Target, bacterial holo-[acyl-carrier-protein] synthase: MILGIGTDLVEIQRIRDSIAKGNRLARRILTPAEQSYVEEKQDPAPFIAARFAAKEAILKALGTGLADGINWTDMEIQRDAKGAPSVHLSGRAAEIATTKGVQTIHISLSHTRNQALAFALAEGNPPQ

Starting nanobody (VHH): QVKLEESGGGSVQTGGSLRLTCAASGRTVRILFMGWFRQAPGKEREFVSGILWNGAVIGYADSVKGRFTISRDNAKNTVDLQMNSLKPEDTAIYYCAALVLKKGGTSHPLEMYWGQGTQVTVSS

Predicted starting complex, target first:
Amino acid sequence: MILGIGTDLVEIQRIRDSIAKGNRLARRILTPAEQSYVEEKQDPAPFIAARFAAKEAILKALGTGLADGINWTDMEIQRDAKGAPSVHLSGRAAEIATTKGVQTIHISLSHTRNQALAFALAEGNPPQ
Amino acid sequence: QVKLEESGGGSVQTGGSLRLTCAASGRTVRILFMGWFRQAPGKEREFVSGILWNGAVIGYADSVKGRFTISRDNAKNTVDLQMNSLKPEDTAIYYCAALVLKKGGTSHPLEMYWGQGTQVTVSS
């Protein structure tokens, strides 16, 4: 059953401005694998924005946040062999998902030149 | 599969109003989200507004805030965009989009469907 859904919209210019100021936002939000992936891109800002929007959507779908001891890097956005996005949960995020009965999180990422939009759907069985 | 059909486009003078409607048809498990994007001449497609099945609105583009209102009728499987105080900058092709949760048995059950678009022209 659907246990939660989240969505987030990120203006890509916000990410570009952060990068231009030398802000270490990407280091705090992205896992090492995600960092390597976005650094391969000629323009990393849309890809960083998409992952930020995805992680925000996932937190909303789980009904939780960083105040519950979750690190951004507890969530890793991955691609399968066909290029479809998925998420791997670790650490505190995985613990909270398990406690809530979440079995799978599905994500959808899209962006324009200016905006990144993400959806996250938590499916599973509620405890007890 | 889902089919989206937009209607209500047309030409109007600055300050006028139009109401766009998108109707979803076809057999589907769930339509989680319906919304509007637009593409002005020489510009990229941009998000305008969206709404979830529970009636929660997913923002408005800053350029339309306070002038556009999105609403949804679950009984009719339609989404409407009421556009007031129209400006020449609102001239664009408006595309309906829907996020659908497909039946189980797939590793990627979320799919975005798009309509063919409807032209809105706002003259000075």

The site is largely a face of beta strands. It mixes hydrophobic target residues (I5, L9, F119, L121) with polar ones (T7, H106, S108), and target R113 lies in a loop. The nanobody meets it with all three CDRs and with framework residues E44 and F47. Numbering is sequential along each chain, not by an antibody scheme. All structures and outcomes here are computed, so experiments might tell a different story.

Each variant is compared with the parent sequence, the best design up to that point. Mutations are always in the binder.

What does F33Y+I58L+L99V do to the starting design? Binder F33 (CDR1) and L99 (CDR3) both rest against target F119, while I58 (CDR2) meets target T7.

Result: The modelled interaction gets much weaker, and no reliable binding position emerges. Altering two neighbours of F119 at once may disturb the fit, but the mutations cannot be judged separately. The parent stays.

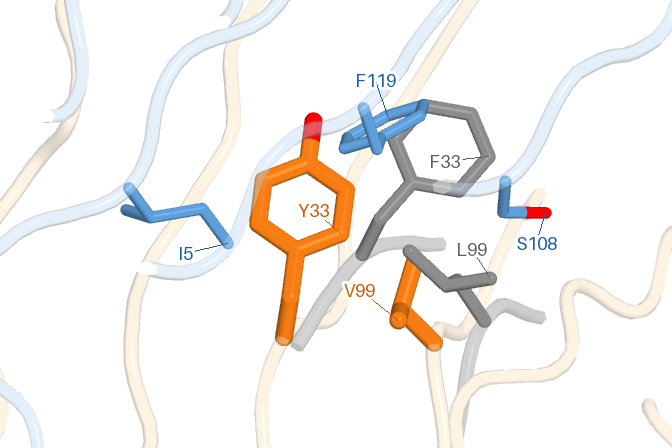
F33Y and L99V near target I5, S108 and F119, with old side chains in gray, new ones in orange and target residues in blue. In every panel, a dashed line is a polar contact in that particular model; the text counts only contacts that most of the models share.

How does M112L fare? Binder M112, in CDR3, lies against the ring of target F119.

Result: The modelled interaction is essentially unchanged, and the mutation is not kept. Leucine gives up F119 and only grazes target S110. The other binder residues around that ring may be enough to cover the loss here.

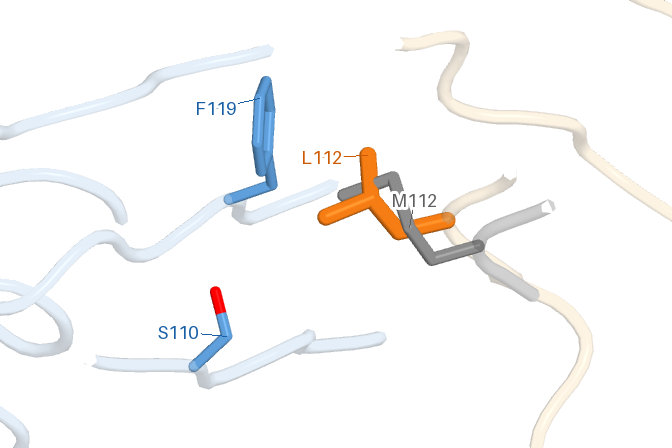
M112L with target S110 and F119.

What happens with L52N? Binder L52, in CDR2, has no lasting contact with the target.

Result: The modelled interaction gets stronger, and L52N joins the parent sequence. N52 forms a hydrogen bond with target T7, and the likely benefit is that an amide can pair with the threonine where leucine cannot. Elsewhere, binder F47 gains target L117 and binder L110 loses S108. Binder D62 makes a backbone hydrogen bond with target E11, though this brings two negative charges close.

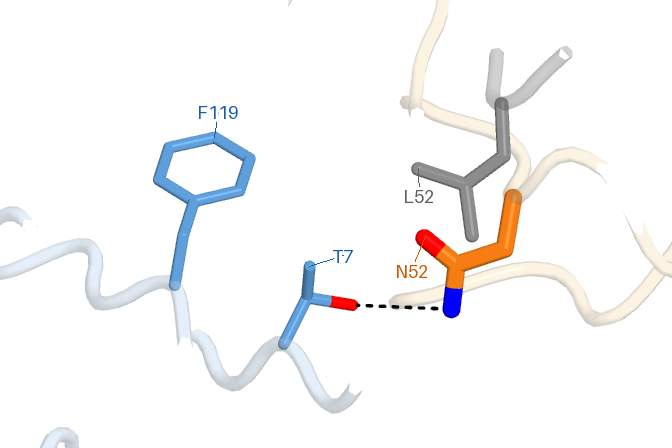
L52N with target T7 and F119.

What is the effect of I58L alone? Binder I58 sits against target T7, and the mutation moves the branch of its side chain one carbon outward.

Result: Little changes in the modelled interaction, so the parent stands. L58 spreads across target T7, D8 and L9, and binder L110 regains S108. However, binder D62 loses E11, and binder E44 loses a hydrogen bond to the backbone of target R113. Gains and losses may simply cancel.

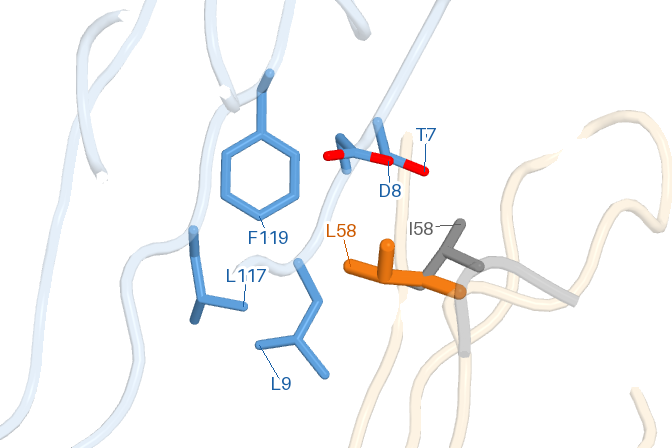
I58L with target T7, D8, L9, L117 and F119.

What follows from L32A? Binder L32, in CDR1, contacts target I5 and L121.

Result: A much weaker modelled interaction follows, with no dependable placement of the nanobody. Alanine's methyl group is probably too short to bridge these two hydrophobic side chains. L32 is retained.

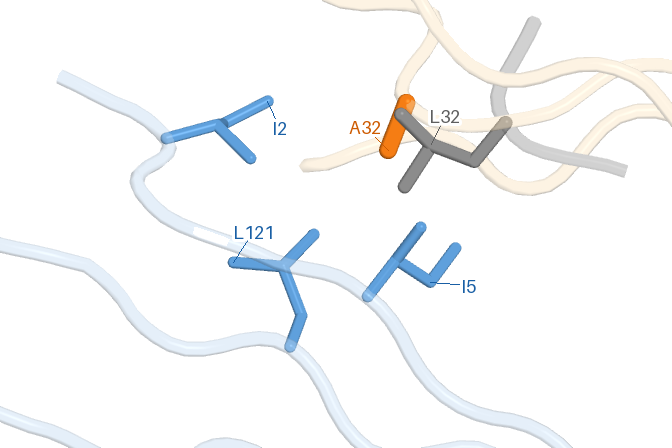
L32A with target I2, I5 and L121.

How does M112L behave in the parent that carries N52? Binder M112 still leans on target F119.

Result: This time the modelled interaction gets much weaker, and the complex has no trustworthy arrangement. Flexible methionine may fit this parent in a way branched leucine cannot, but the contacts do not explain why the same mutation was neutral before. M112 stays.

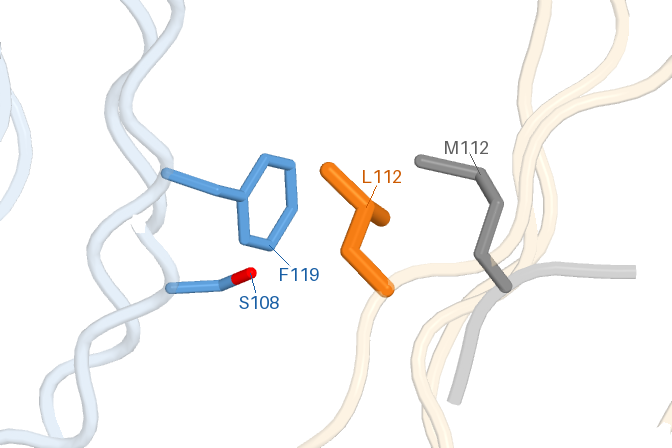
M112L with target S108 and F119.

What does R30I+H108R+M112L do? Binder R30 (CDR1) has no persistent target contact, H108 (CDR3) brushes target D80 and A84, and M112 touches target F119.

Result: The variant is dropped, with a much weaker modelled interaction and no clear docking position. M112L alone does comparable harm in this parent, so little can be learned about the other two mutations.

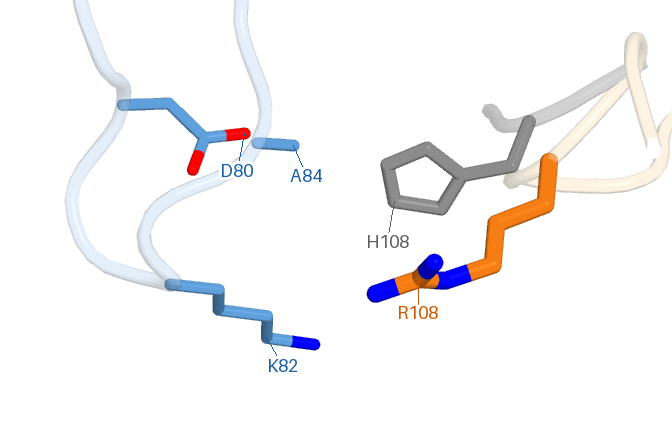
H108R with target D80, K82 and A84.

Where does I58L+L99N+P109T lead? Binder I58 touches target T7, while in CDR3, L99 touches target F119 and P109 touches target H106.

Result: The modelled interaction gets much stronger, and all three mutations enter the parent sequence. The nanobody shifts on the target. N99 keeps F119 and adds a hydrogen bond to target S108, L58 covers T7 and D8, and T109 has no stable contact. Binder F33 gains T7, and framework F37 and E44 reach target T112 and N114. In exchange, binder L32 loses L121, F47 loses L117, and E44 loses its hydrogen bond to the R113 backbone.

The new bond at S108 could contribute, as could freeing the CDR3 backbone from proline. I58L was neutral alone, but no single mutation can be credited.

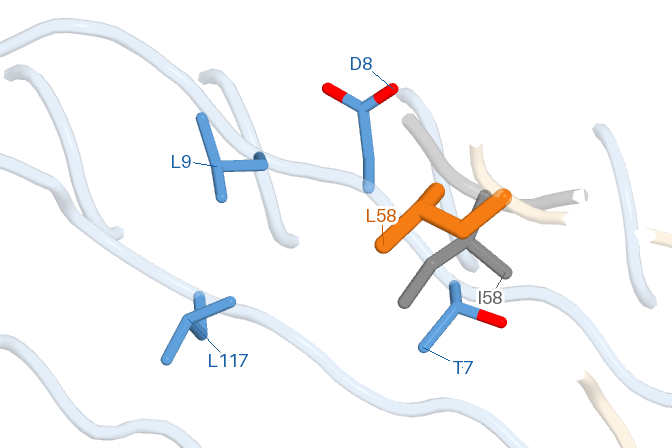
I58L with target T7, D8, L9 and L117.

What comes of N99A? Binder N99 hydrogen-bonds to target S108 and lies against F119.

Result: With alanine, the modelled interaction becomes much weaker and the nanobody finds no convincing position. Alanine has neither the amide for S108 nor much reach toward F119, and either loss could matter. The parent keeps N99 and evidently depends on it.

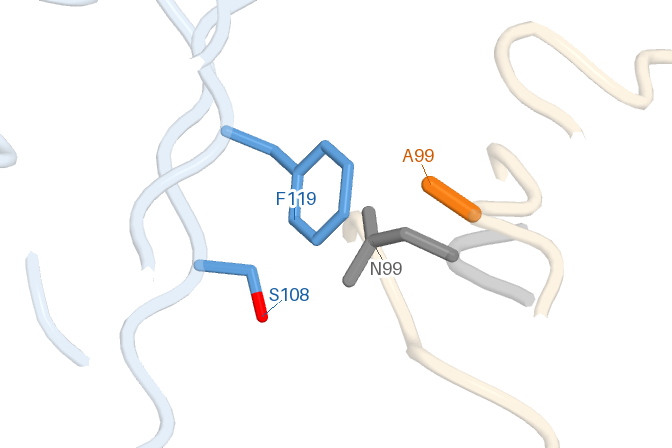
N99A with target S108 and F119.

How does R30W+N52D+L101I compare with the parent? Binder R30 skims target I2, N52 touches target I5 and hydrogen-bonds to T7, and L101 (CDR3) lightly meets target L121 and E123.

Result: The modelled interaction gets weaker, and the variant is set aside. The nanobody shifts, with W30 against I2 and I101 against I2 and L121, while D52 keeps only a faint contact with T7. Binder H108 gains I2 and a backbone hydrogen bond with E123, but binder F33 loses T7 and E44 loses its salt bridge to target R113. The lost polar pairings may outweigh the added hydrophobic contact, though the cause cannot be pinned on one mutation.

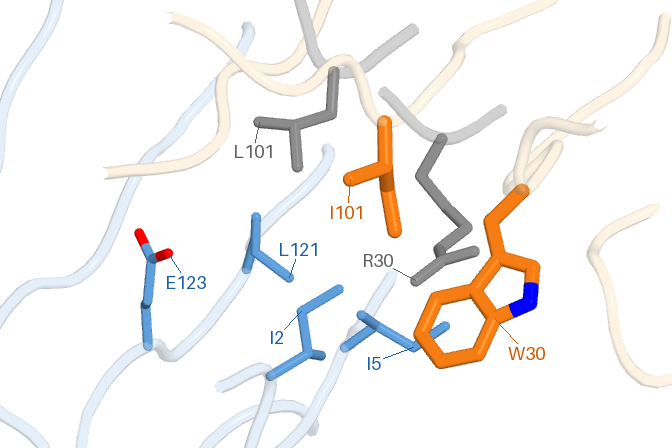
L101I and R30W with target I2, I5, L121 and E123.

What happens under N54Q+L58F+L110N? In CDR2, binder N54 contacts target I5 and L58 contacts T7 and D8. Binder L110, in CDR3, spans target H106, I107, S108 and F119.

Result: The parent stays, because the modelled interaction gets much weaker and no credible complex forms. Making the well-surrounded L110 polar is one plausible cause, and crowding by the two larger CDR2 side chains is another.

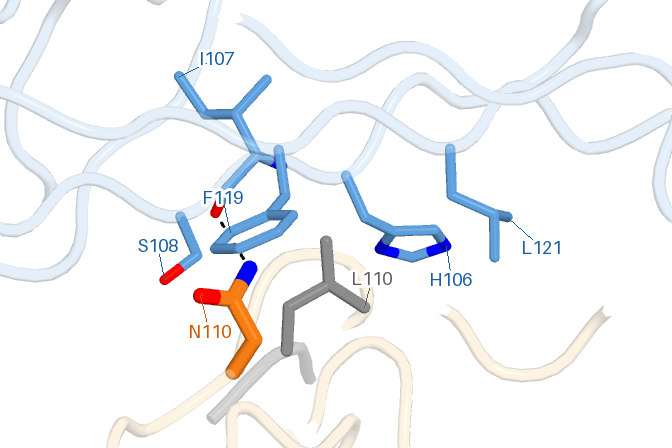
L110N with target H106, I107, S108, F119 and L121.

What does R30I do by itself? Binder R30 makes only glancing contact with target I2.

Result: A stronger modelled interaction makes this the new parent sequence. I30 settles against I2, which probably suits a hydrophobic partner better than charged arginine. Binder L32 gains target F119 and regains L121, and binder L101 gains H106, while E44 loses N114 and W53 loses I2. Tryptophan also reached I2, but its accompanying mutations prevent a fair comparison.

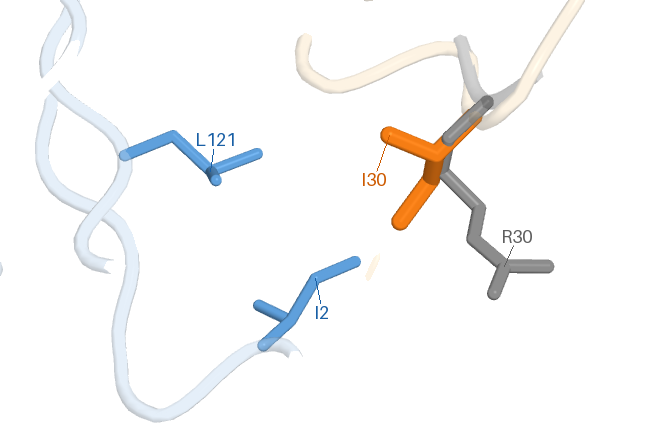
R30I with target I2 and L121.

What is the effect of F33Y alone? Binder F33 sits against target T7 and F119, and tyrosine adds a hydroxyl to its ring.

Result: The modelled interaction gets much weaker, so F33 remains. Y33 keeps F119 but loses T7. Binder N52 also loses I5, and binder H108 loses a hydrogen bond to target E123. There may be no room or bonding partner for the hydroxyl, which could also help explain the first variant.

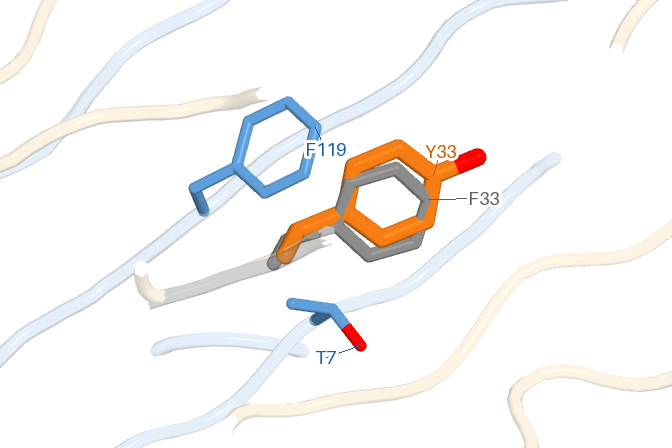
F33Y with target T7 and F119.

How does L101Q fare? Binder L101 rests on target H106 and L121.

Result: Glutamine gives a weaker modelled interaction and is not adopted. Q101 keeps L121 and hydrogen-bonds to target E123, and binder L110 gains L121. However, Q101 leaves H106, and binder H108 loses its own bond to E123. The new bond thus seems only to replace an existing one, at the cost of leucine's hydrophobic contact.

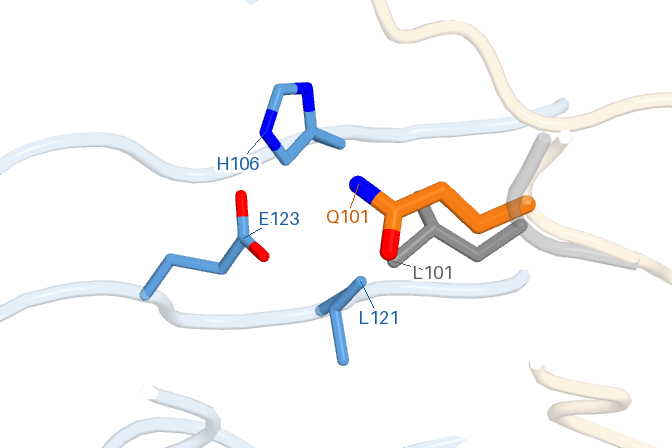
L101Q with target H106, L121 and E123.

What does L101P do at the same position? The parent's leucine again touches target H106 and L121.

Result: The modelled interaction gets much weaker, leaving no well-defined binding position. Proline has less reach, restricts the backbone and lacks a backbone NH, so it may distort CDR3 as well as lose contact. L101 is kept.

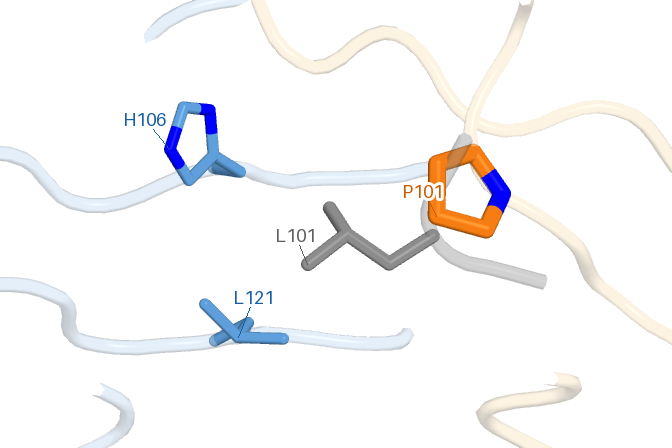
L101P with target H106 and L121.

What happens with N54L? Binder N54, in CDR2, lies against target I5.

Result: The parent is retained, as the modelled interaction gets much weaker. L54 still touches I5, and binder W53, F47 and L58 gain target I5, L117 and L9, respectively. Yet binder F33 loses T7 and H108 loses its bond to E123, as with F33Y. The contacts do not clearly account for so large a drop, though asparagine may help shape the CDR2 loop.

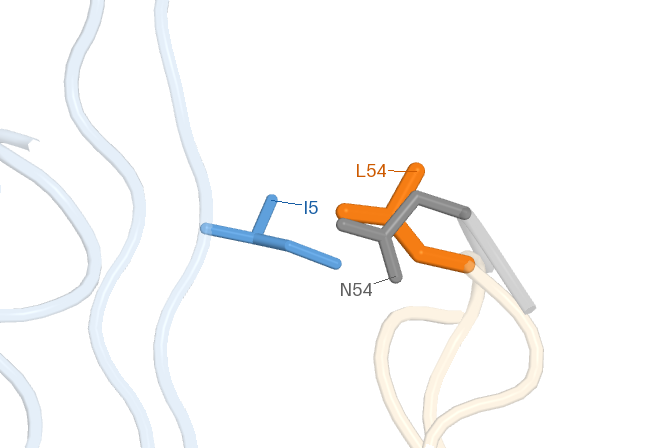
N54L with target I5.

The best design overall carries R30I+L52N+I58L+L99N+P109T. Its modelled interaction is much stronger than that of the starting design, and its interface is predicted with confidence.

Final sequence: QVKLEESGGGSVQTGGSLRLTCAASGRTVIILFMGWFRQAPGKEREFVSGINWNGAVLGYADSVKGRFTISRDNAKNTVDLQMNSLKPEDTAIYYCAANVLKKGGTSHTLEMYWGQGTQVTVSS

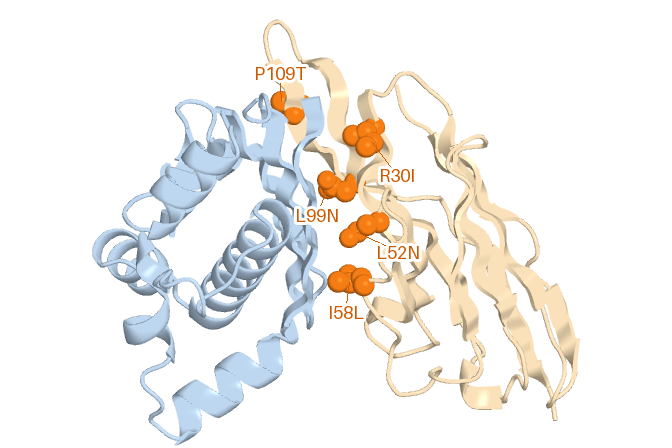
The whole final complex, with the target in pale blue, the binder in pale orange and the side chains that differ from the start as orange spheres.

For this target, the predictions favor hydrophobic side chains over the hydrophobic parts of the strands. Binder I30 covers target I2, L32 bridges I5, F119 and L121, F33 meets T7 and F119, and L101 rests on H106 and L121. Binder L110 and M112 also contact F119, with L110 extending along H106 to S108.

Beside the target's hydroxyl residues, the predictions favor short, neutral amides: binder N52 at T7 and N99 at S108. They also favor keeping N54 next to target I5. Binder H108 hydrogen-bonds to H106 and E123, L58 lies over T7 and D8, and the framework contributes F37 at T112, F47 at L9 and the E44 salt bridge to R113, although these contacts are less directly tested.

The predictions argue against alanine at binder positions 32 and 99, tyrosine at 33, leucine at 54, and glutamine or proline at 101. Leucine at 112 is neutral at best and depends on the surrounding sequence. An added hydrogen bond or hydrophobic contact appears most useful when the pairings at T7, S108 and E123 stay in place.